# A Minibinder Against TonB, One Mutation at a Time

The target is the energy transducer TonB from Erythrobacteraceae, and the binder is an 85-residue miniprotein.

Target sequence: MKKLVSIAIVSAVLAAPLAAQDPGRGQPIIVQTDPSTFVSSLSHELDRQLRRVSYPGGFQQSGVVKVRFVANGHGRAEQVTLFEESGSHSMDRAALRAVHRLDRLGSNARTQMGGQDVLLSIVFATSEREAERLARRTSEENAALIASGKLEPQVLAVTMVPSARG

Starting design: MKLRIIQILDLGDGLRDIEASDEEGKNTLEIKIRKDENGKYYMYFPLRTPKKPYIKQRIKFLEKEPTDEEIEKVIKEAEEIIENL

Folding the sequences together gives this model.
Amino acid sequence: MKKLVSIAIVSAVLAAPLAAQDPGRGQPIIVQTDPSTFVSSLSHELDRQLRRVSYPGGFQQSGVVKVRFVANGHGRAEQVTLFEESGSHSMDRAALRAVHRLDRLGSNARTQMGGQDVLLSIVFATSEREAERLARRTSEENAALIASGKLEPQVLAVTMVPSARG
Amino acid sequence: MKLRIIQILDLGDGLRDIEASDEEGKNTLEIKIRKDENGKYYMYFPLRTPKKPYIKQRIKFLEKEPTDEEIEKVIKEAEEIIENL
């Protein structure tokens, strides 16, 4: 995304009806930083669902699955799509199934106002060192998507290493 | 000017990198949550701006994972630093 296009998009967004969309809710508080609690809930619930759907010993090779979804106000993920394949069909299916089964996600201002758009990158790795390396590389890739404008401004990019031992 | 969280890297065990940026991408705050060798949490938060590409970071030691309020305070302090440059 070119810098001039980003400025134009910001101007259009400032005229956008975000404030107008909230008059029926009474107290719309736009909180720029409450995503941290939401992300903690996502981490815990993702681990829970992965344990229920994944092969218990983990996968034979490392990979990263990128899943796009909208977290709603009822603790669930909607509009779940595969944003980027890992190269392993079983890994991709496990990630998609786990995200489809999320049912206890925390809320934030955006989930209460129609949904929090998320790009979730799930790192599956064969060792702790490789998991950290892949997670950092994936975070850099997602930062480049943000910087180039290939992700919409409202999308929260989250990269996670599931904490399950297997 | 406002810094908005645009990316979170969750490494597990409370270790996180949180990136906040303004709409133009000119000012970037990173908040890195780490543990020391004794298992105590701390935050390290470098700030990059067009006028000063590296502003002295602070390290804040914590008893537990930082709360959302503590993270918000760091972001607000960074916004104030930028406005006074």

The binder's first strand pairs with a target strand, making backbone hydrogen bonds to Ala157, Thr159 and Val161. Its side chains reach the target helices on either side, one carrying Val39 and Ser43, the other Glu132, Ala135, Arg136 and Ser139. The binder's second strand and its helix add mostly polar contacts.

All structures and binding effects described here are predicted by computation, and none has been measured. Each variant carries one binder mutation and is compared with the current lead, initially the starting design.

## Leucine 9 to glycine

Leu9, on the binder's first strand, rests against the target's Ala135, Arg136, Ser139 and Thr159. With glycine here, the modelled interface deteriorates sharply, and no reliable placement of the binder emerges. Glycine removes the side chain bridging the target's helix and strand, and its flexibility probably also loosens the pairing strand.

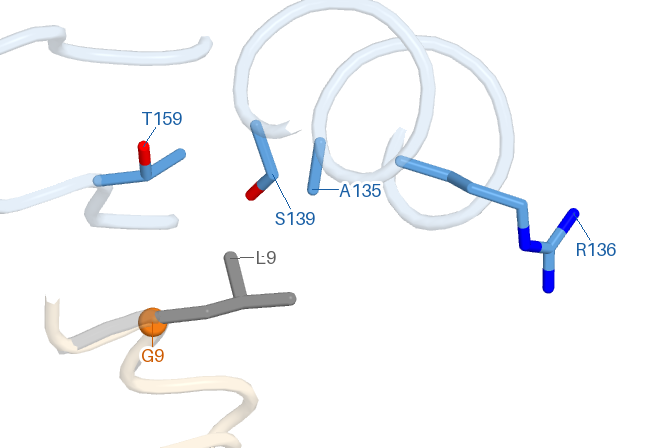
Leucine 9 to glycine beside target Ala135, Arg136, Ser139 and Thr159, with the old side chain gray, the new residue orange and the target blue. In every panel, a dashed line is a polar contact in that particular model; the discussion ignores those that don't recur across predictions.

## Glutamate 72 to glutamine

Glu72, in the binder's helix, touches and hydrogen-bonds to the target's Thr33. The glutamine variant is about level by the score and is not kept. The binder shifts, and Gln72 bonds to target Asp34 instead. One polar contact apparently substitutes for another.

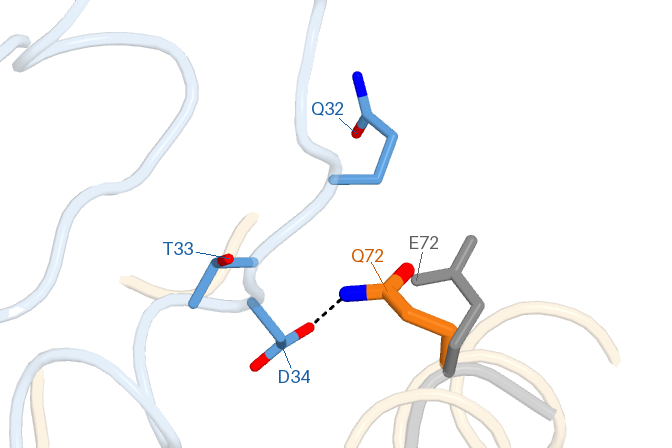
Glutamate 72 to glutamine, with target Gln32, Thr33 and Asp34.

## Aspartate 17 to glutamate

Asp17, on the binder's second strand, forms a salt bridge with the target's Arg136. Glutamate improves the modelled interface, and this variant becomes the current lead. The bridge persists as the binder shifts, while its Leu9 loses touch with target Ser139. The extra methylene may let the carboxylate meet the arginine with less strain.

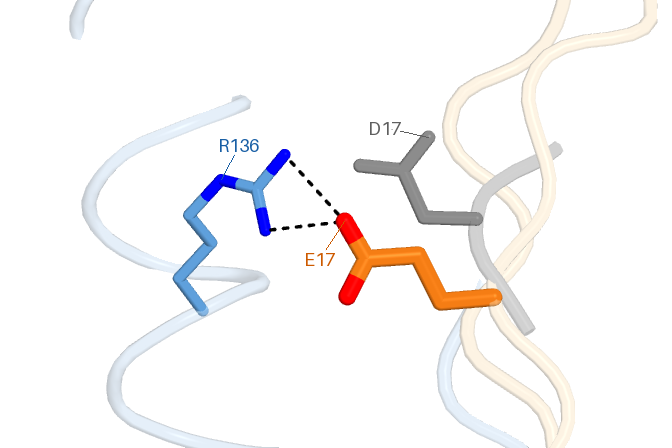
Aspartate 17 to glutamate, with target Arg136.

## Glutamate 17 to threonine

The binder's new Glu17, paired with target Arg136, is changed to threonine. The result is inferior by the score, so glutamate stays. Thr17 finds no lasting partner, and the shifted binder also loses the contact between its Leu11 and target Glu132. A short, neutral side chain presumably lacks both the reach and the charge to hold the arginine.

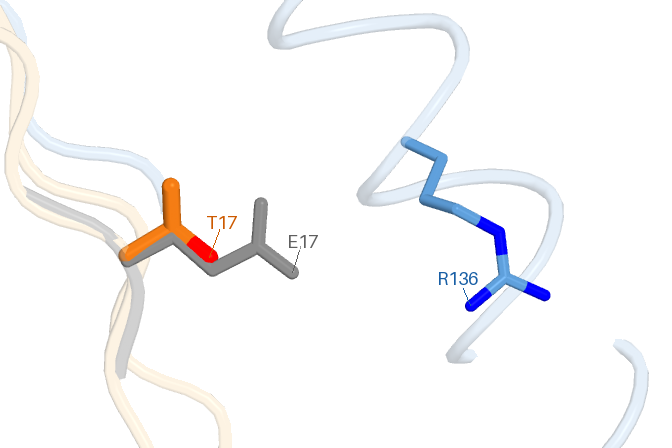
Glutamate 17 to threonine, with target Arg136.

## Leucine 11 to lysine

The binder's Leu11 lies against the target's Glu132. Lysine in its place is expected to hurt binding and is dropped. Lys11 does form a salt bridge with Glu132, but it also approaches the positive Arg136. That repulsion, together with the loss of leucine's nonpolar bulk, may outweigh the new pairing.

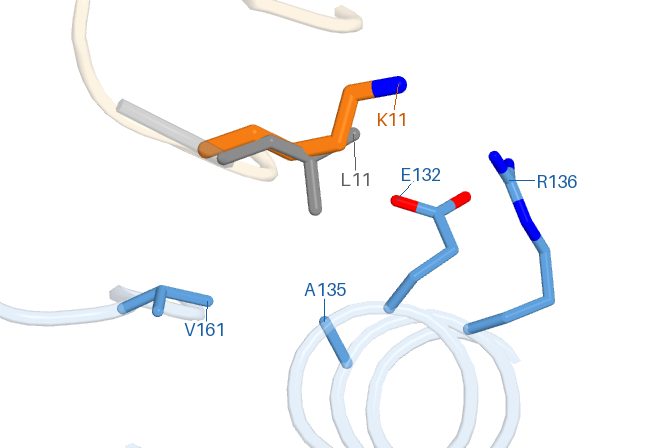
Leucine 11 to lysine, with target Glu132, Ala135, Arg136 and Val161.

## Leucine 9 to valine

In the current lead, binder Leu9 touches target Ala135 and Thr159. Valine leaves the modelled interface about as good as before, and leucine is retained. Val9 reaches only Thr159, and several neighbouring contacts lapse as the binder shifts. Unlike glycine, valine keeps some hydrophobic bulk and favors a strand conformation, which may be enough here.

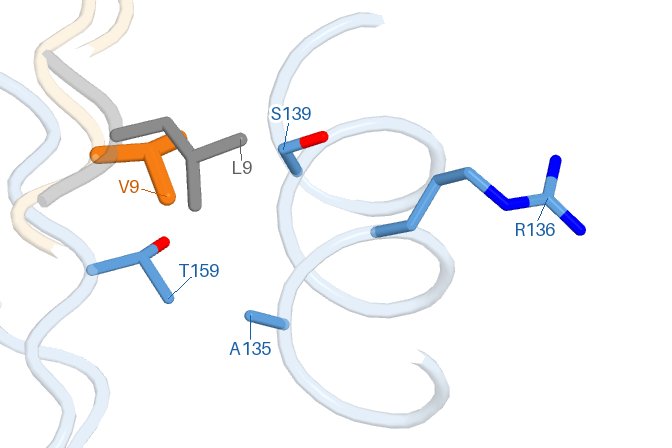
Leucine 9 to valine, with target Ala135, Arg136, Ser139 and Thr159.

## Phenylalanine 61 to lysine

Phe61 sits in a binder loop and has no persistent contact with the target. The lysine variant is essentially unchanged by the score and is set aside. Lys61 finds no regular partner either, consistent with a position outside the interface.

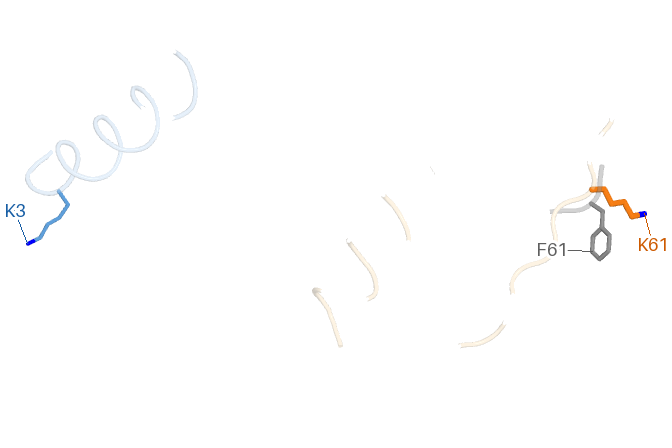
Phenylalanine 61 to lysine, with target Lys3.

## Glutamine 7 to phenylalanine

Gln7, on the binder's first strand, hydrogen-bonds to target Ser139 and lies against it and Ala157. Phenylalanine is expected to hurt binding severely and is discarded. The binder adopts a different pose, with Phe7 against target Val53, Tyr55, Arg93 and Ala94. The original site probably cannot accommodate a bulky ring that offers the serine no hydrogen bond.

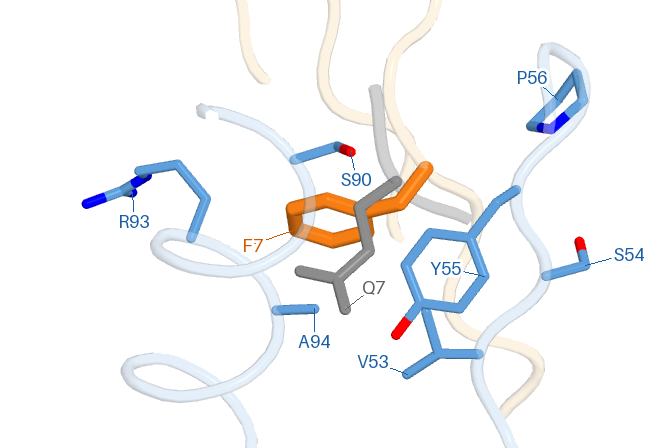
Glutamine 7 to phenylalanine, with the old binder overlaid on the new pose near target Val53, Tyr55, Arg93 and Ala94.

## Glutamine 7 to asparagine

The same binder glutamine, beside target Ser139 and Ala157, is shortened to asparagine. This variant is superior by the score and becomes the current lead, keeping Glu17. Asn7 hydrogen-bonds to the backbone of Ser139 and touches Ile146 and Ala157. The binder's Ile6 now meets Ile146, and its Leu9 regains Ser139, although some contacts elsewhere are lost. The shorter amide seems to let the strand settle more snugly against this target helix.

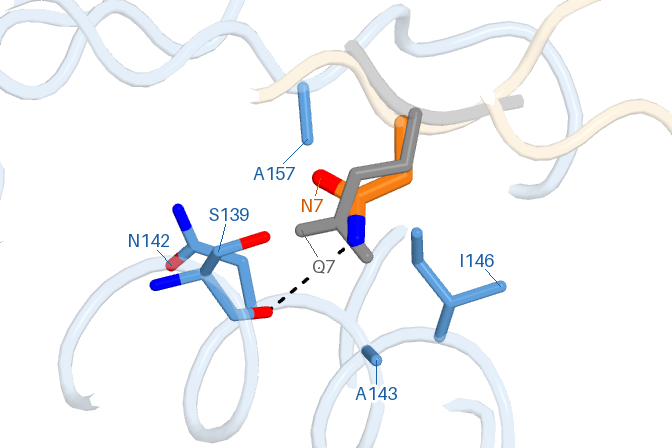
Glutamine 7 to asparagine, with target Ser139, Asn142, Ala143, Ile146 and Ala157.

## Tyrosine 54 to glutamate

Tyr54, in a binder loop, does not consistently touch the target. Glutamate is expected neither to help nor to hurt appreciably, and is not adopted. The pose shifts, but Glu54 also stays unengaged, so its charge probably has little to act on.

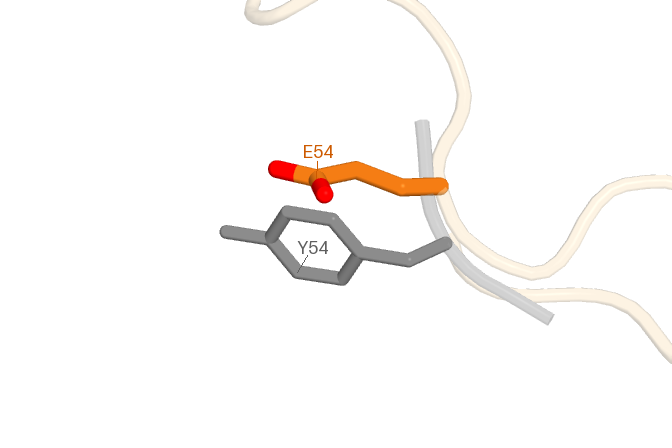
Tyrosine 54 to glutamate, with no target residue close enough to draw.

## Leucine 11 to alanine

Binder Leu11, still against target Glu132, is trimmed to alanine. The modelled interface deteriorates greatly, and leucine remains. Ala11 only grazes target Val161, and the binder's Leu9 slips off Arg136. A methyl group seems too small to support this end of the strand.

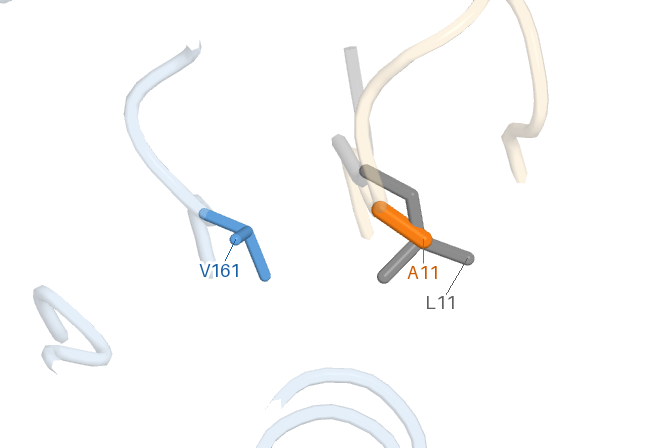
Leucine 11 to alanine, with the old binder overlaid on the new pose near target Val161.

## Phenylalanine 61 to lysine, alongside asparagine 7

The binder's Phe61, still without a regular target partner, is again replaced by lysine, now in a lead containing Asn7. The modelled interface improves, and the variant becomes the current lead. Lys61 remains unengaged, but the pose shifts: binder Arg16 gains a hydrogen bond to target Ser40, and binder Asp68 touches target Asp34. The effect appears indirect, and the contacts do not explain why the same mutation was neutral alongside Gln7.

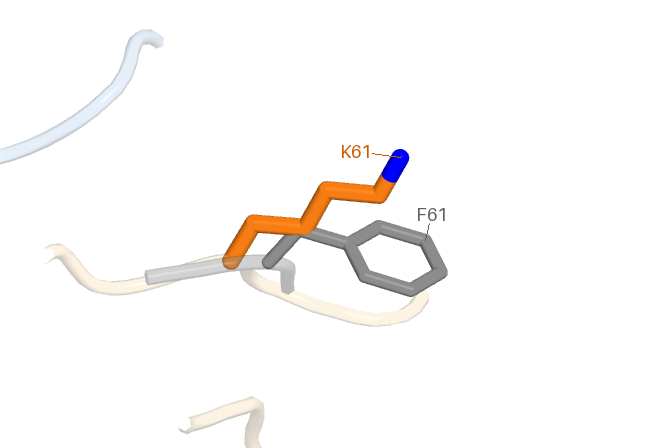
Phenylalanine 61 to lysine, with the old binder overlaid on the new pose and no target residue close enough to draw.

## Glutamine 57 to phenylalanine

Gln57 is another binder loop residue with no sustained target contact. Phenylalanine here is inferior by the score and is not carried forward. The ring gains no steady partner, and binder Asp10 loses contact with target Val39 as the pose shifts. How the loop produces this change is unclear.

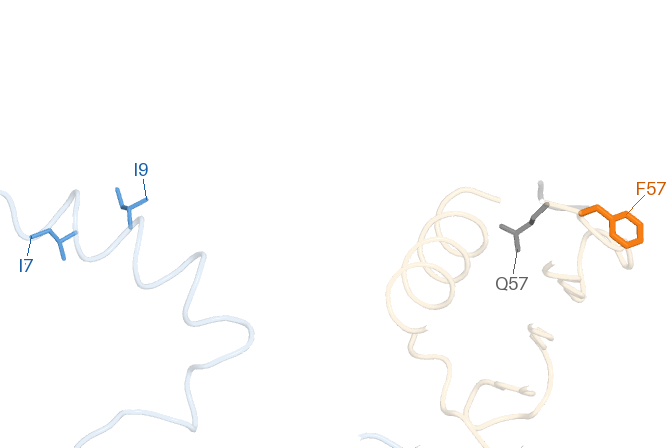
Glutamine 57 to phenylalanine, with target Ile7 and Ile9.

## Lysine 64 to leucine

Lys64, also in a binder loop, has no regular partner on the target. With leucine the variant is far inferior by the score, and lysine stays. The binder can no longer be placed with confidence. No lost contact of Lys64 accounts for this, though a hydrophobic residue might disturb the loop.

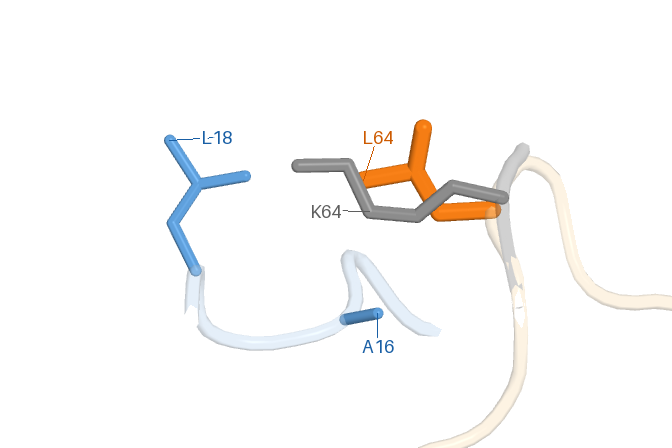
Lysine 64 to leucine, with the variant overlaid on the earlier pose near target Ala16 and Leu18.

## Arginine 34 to lysine

The binder's Arg34, on its third strand, lies near the target's similarly charged Arg136. Lysine makes little difference to the modelled interface and is not kept. Lys34 has no steady contact with the target, suggesting that the close approach of the arginines costs little.

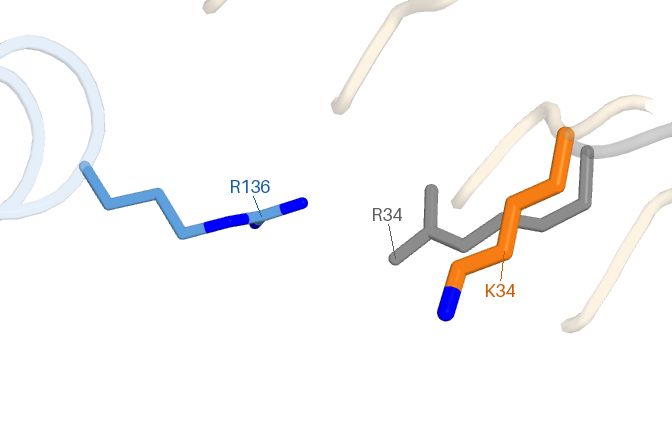
Arginine 34 to lysine, with target Arg136.

## Leucine 11 to valine

Binder Leu11, which covers target Glu132, is exchanged for the shorter valine. The mutation is expected to hurt binding and is dropped. Val11 merely brushes target Ala135 and Val161, and the shifted binder loses the bond from its Arg16 to target Ser40. Taken with alanine and lysine, this suggests that the position needs both reach and nonpolar character.

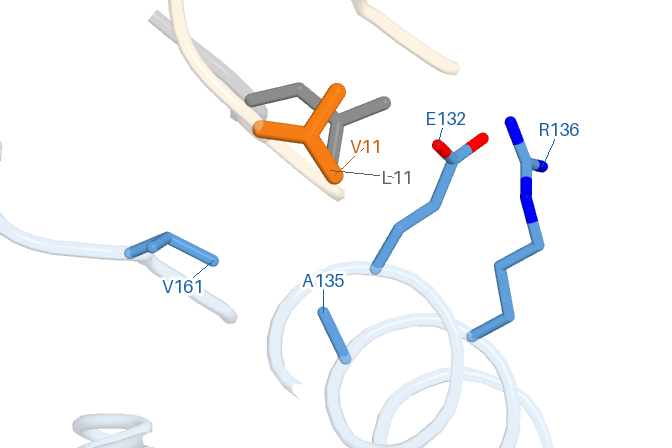
Leucine 11 to valine, with target Glu132, Ala135, Arg136 and Val161.

## Lysine 61 to tyrosine

The binder's Lys61, which has no stable target contact, is changed to tyrosine. The modelled interface deteriorates, so lysine is retained. Tyr61 is likewise unengaged, but binder Ile8 and Asp10 lose touch with target Leu156 and Val39, respectively. With Asn7 present, lysine outscores both aromatic residues, for reasons that direct contacts do not reveal.

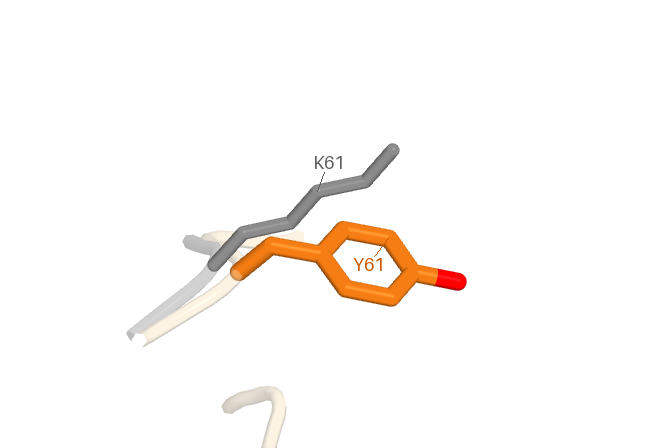
Lysine 61 to tyrosine, with the old binder overlaid on the new pose and no target residue close enough to draw.

## The final design

The best design combines aspartate 17 to glutamate, glutamine 7 to asparagine and phenylalanine 61 to lysine. It is far superior to the starting design by the score, and its interface is predicted with confidence.

Final sequence: MKLRIINILDLGDGLREIEASDEEGKNTLEIKIRKDENGKYYMYFPLRTPKKPYIKQRIKKLEKEPTDEEIEKVIKEAEEIIENL

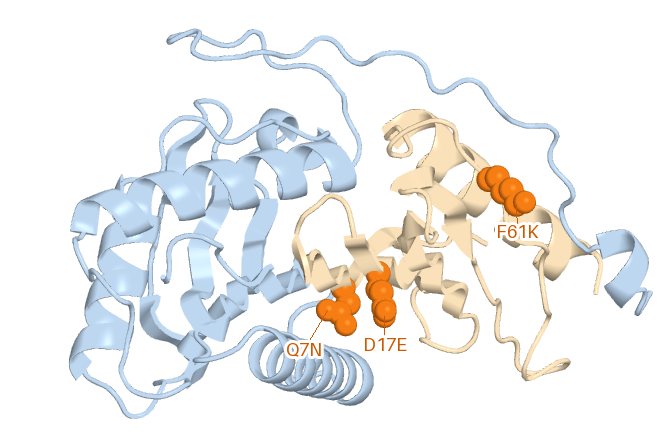
The whole final complex, with the target pale blue, the binder pale orange and the side chains that differ from the start as orange spheres.

## What this target wants from a binder

The predictions favor a binder strand paired with the target's backbone at Ala157 and Thr159, held there by binder Ile6, Ile8 and Asp10. Along that strand, position 7 does best with a short amide that bonds to target Ser139. Position 9 wants an aliphatic side chain over target Thr159, either leucine or valine. Position 11 is more demanding, preferring leucine against target Glu132.

On the second strand, the predictions favor an acid at position 17 to meet target Arg136, with glutamate ahead of aspartate. Binder Arg16 and Asp68 add hydrogen bonds around target Ser36, Thr37 and Ser40, though neither was varied.

The substitutions to avoid are a bulky ring at 7, glycine at 9, a small or positive residue at 11, and a short neutral one at 17. In the binder's loops, the predictions favor keeping Gln57, Lys61 and Lys64 over the aromatic or aliphatic replacements tried, even though none of them steadily touches the target.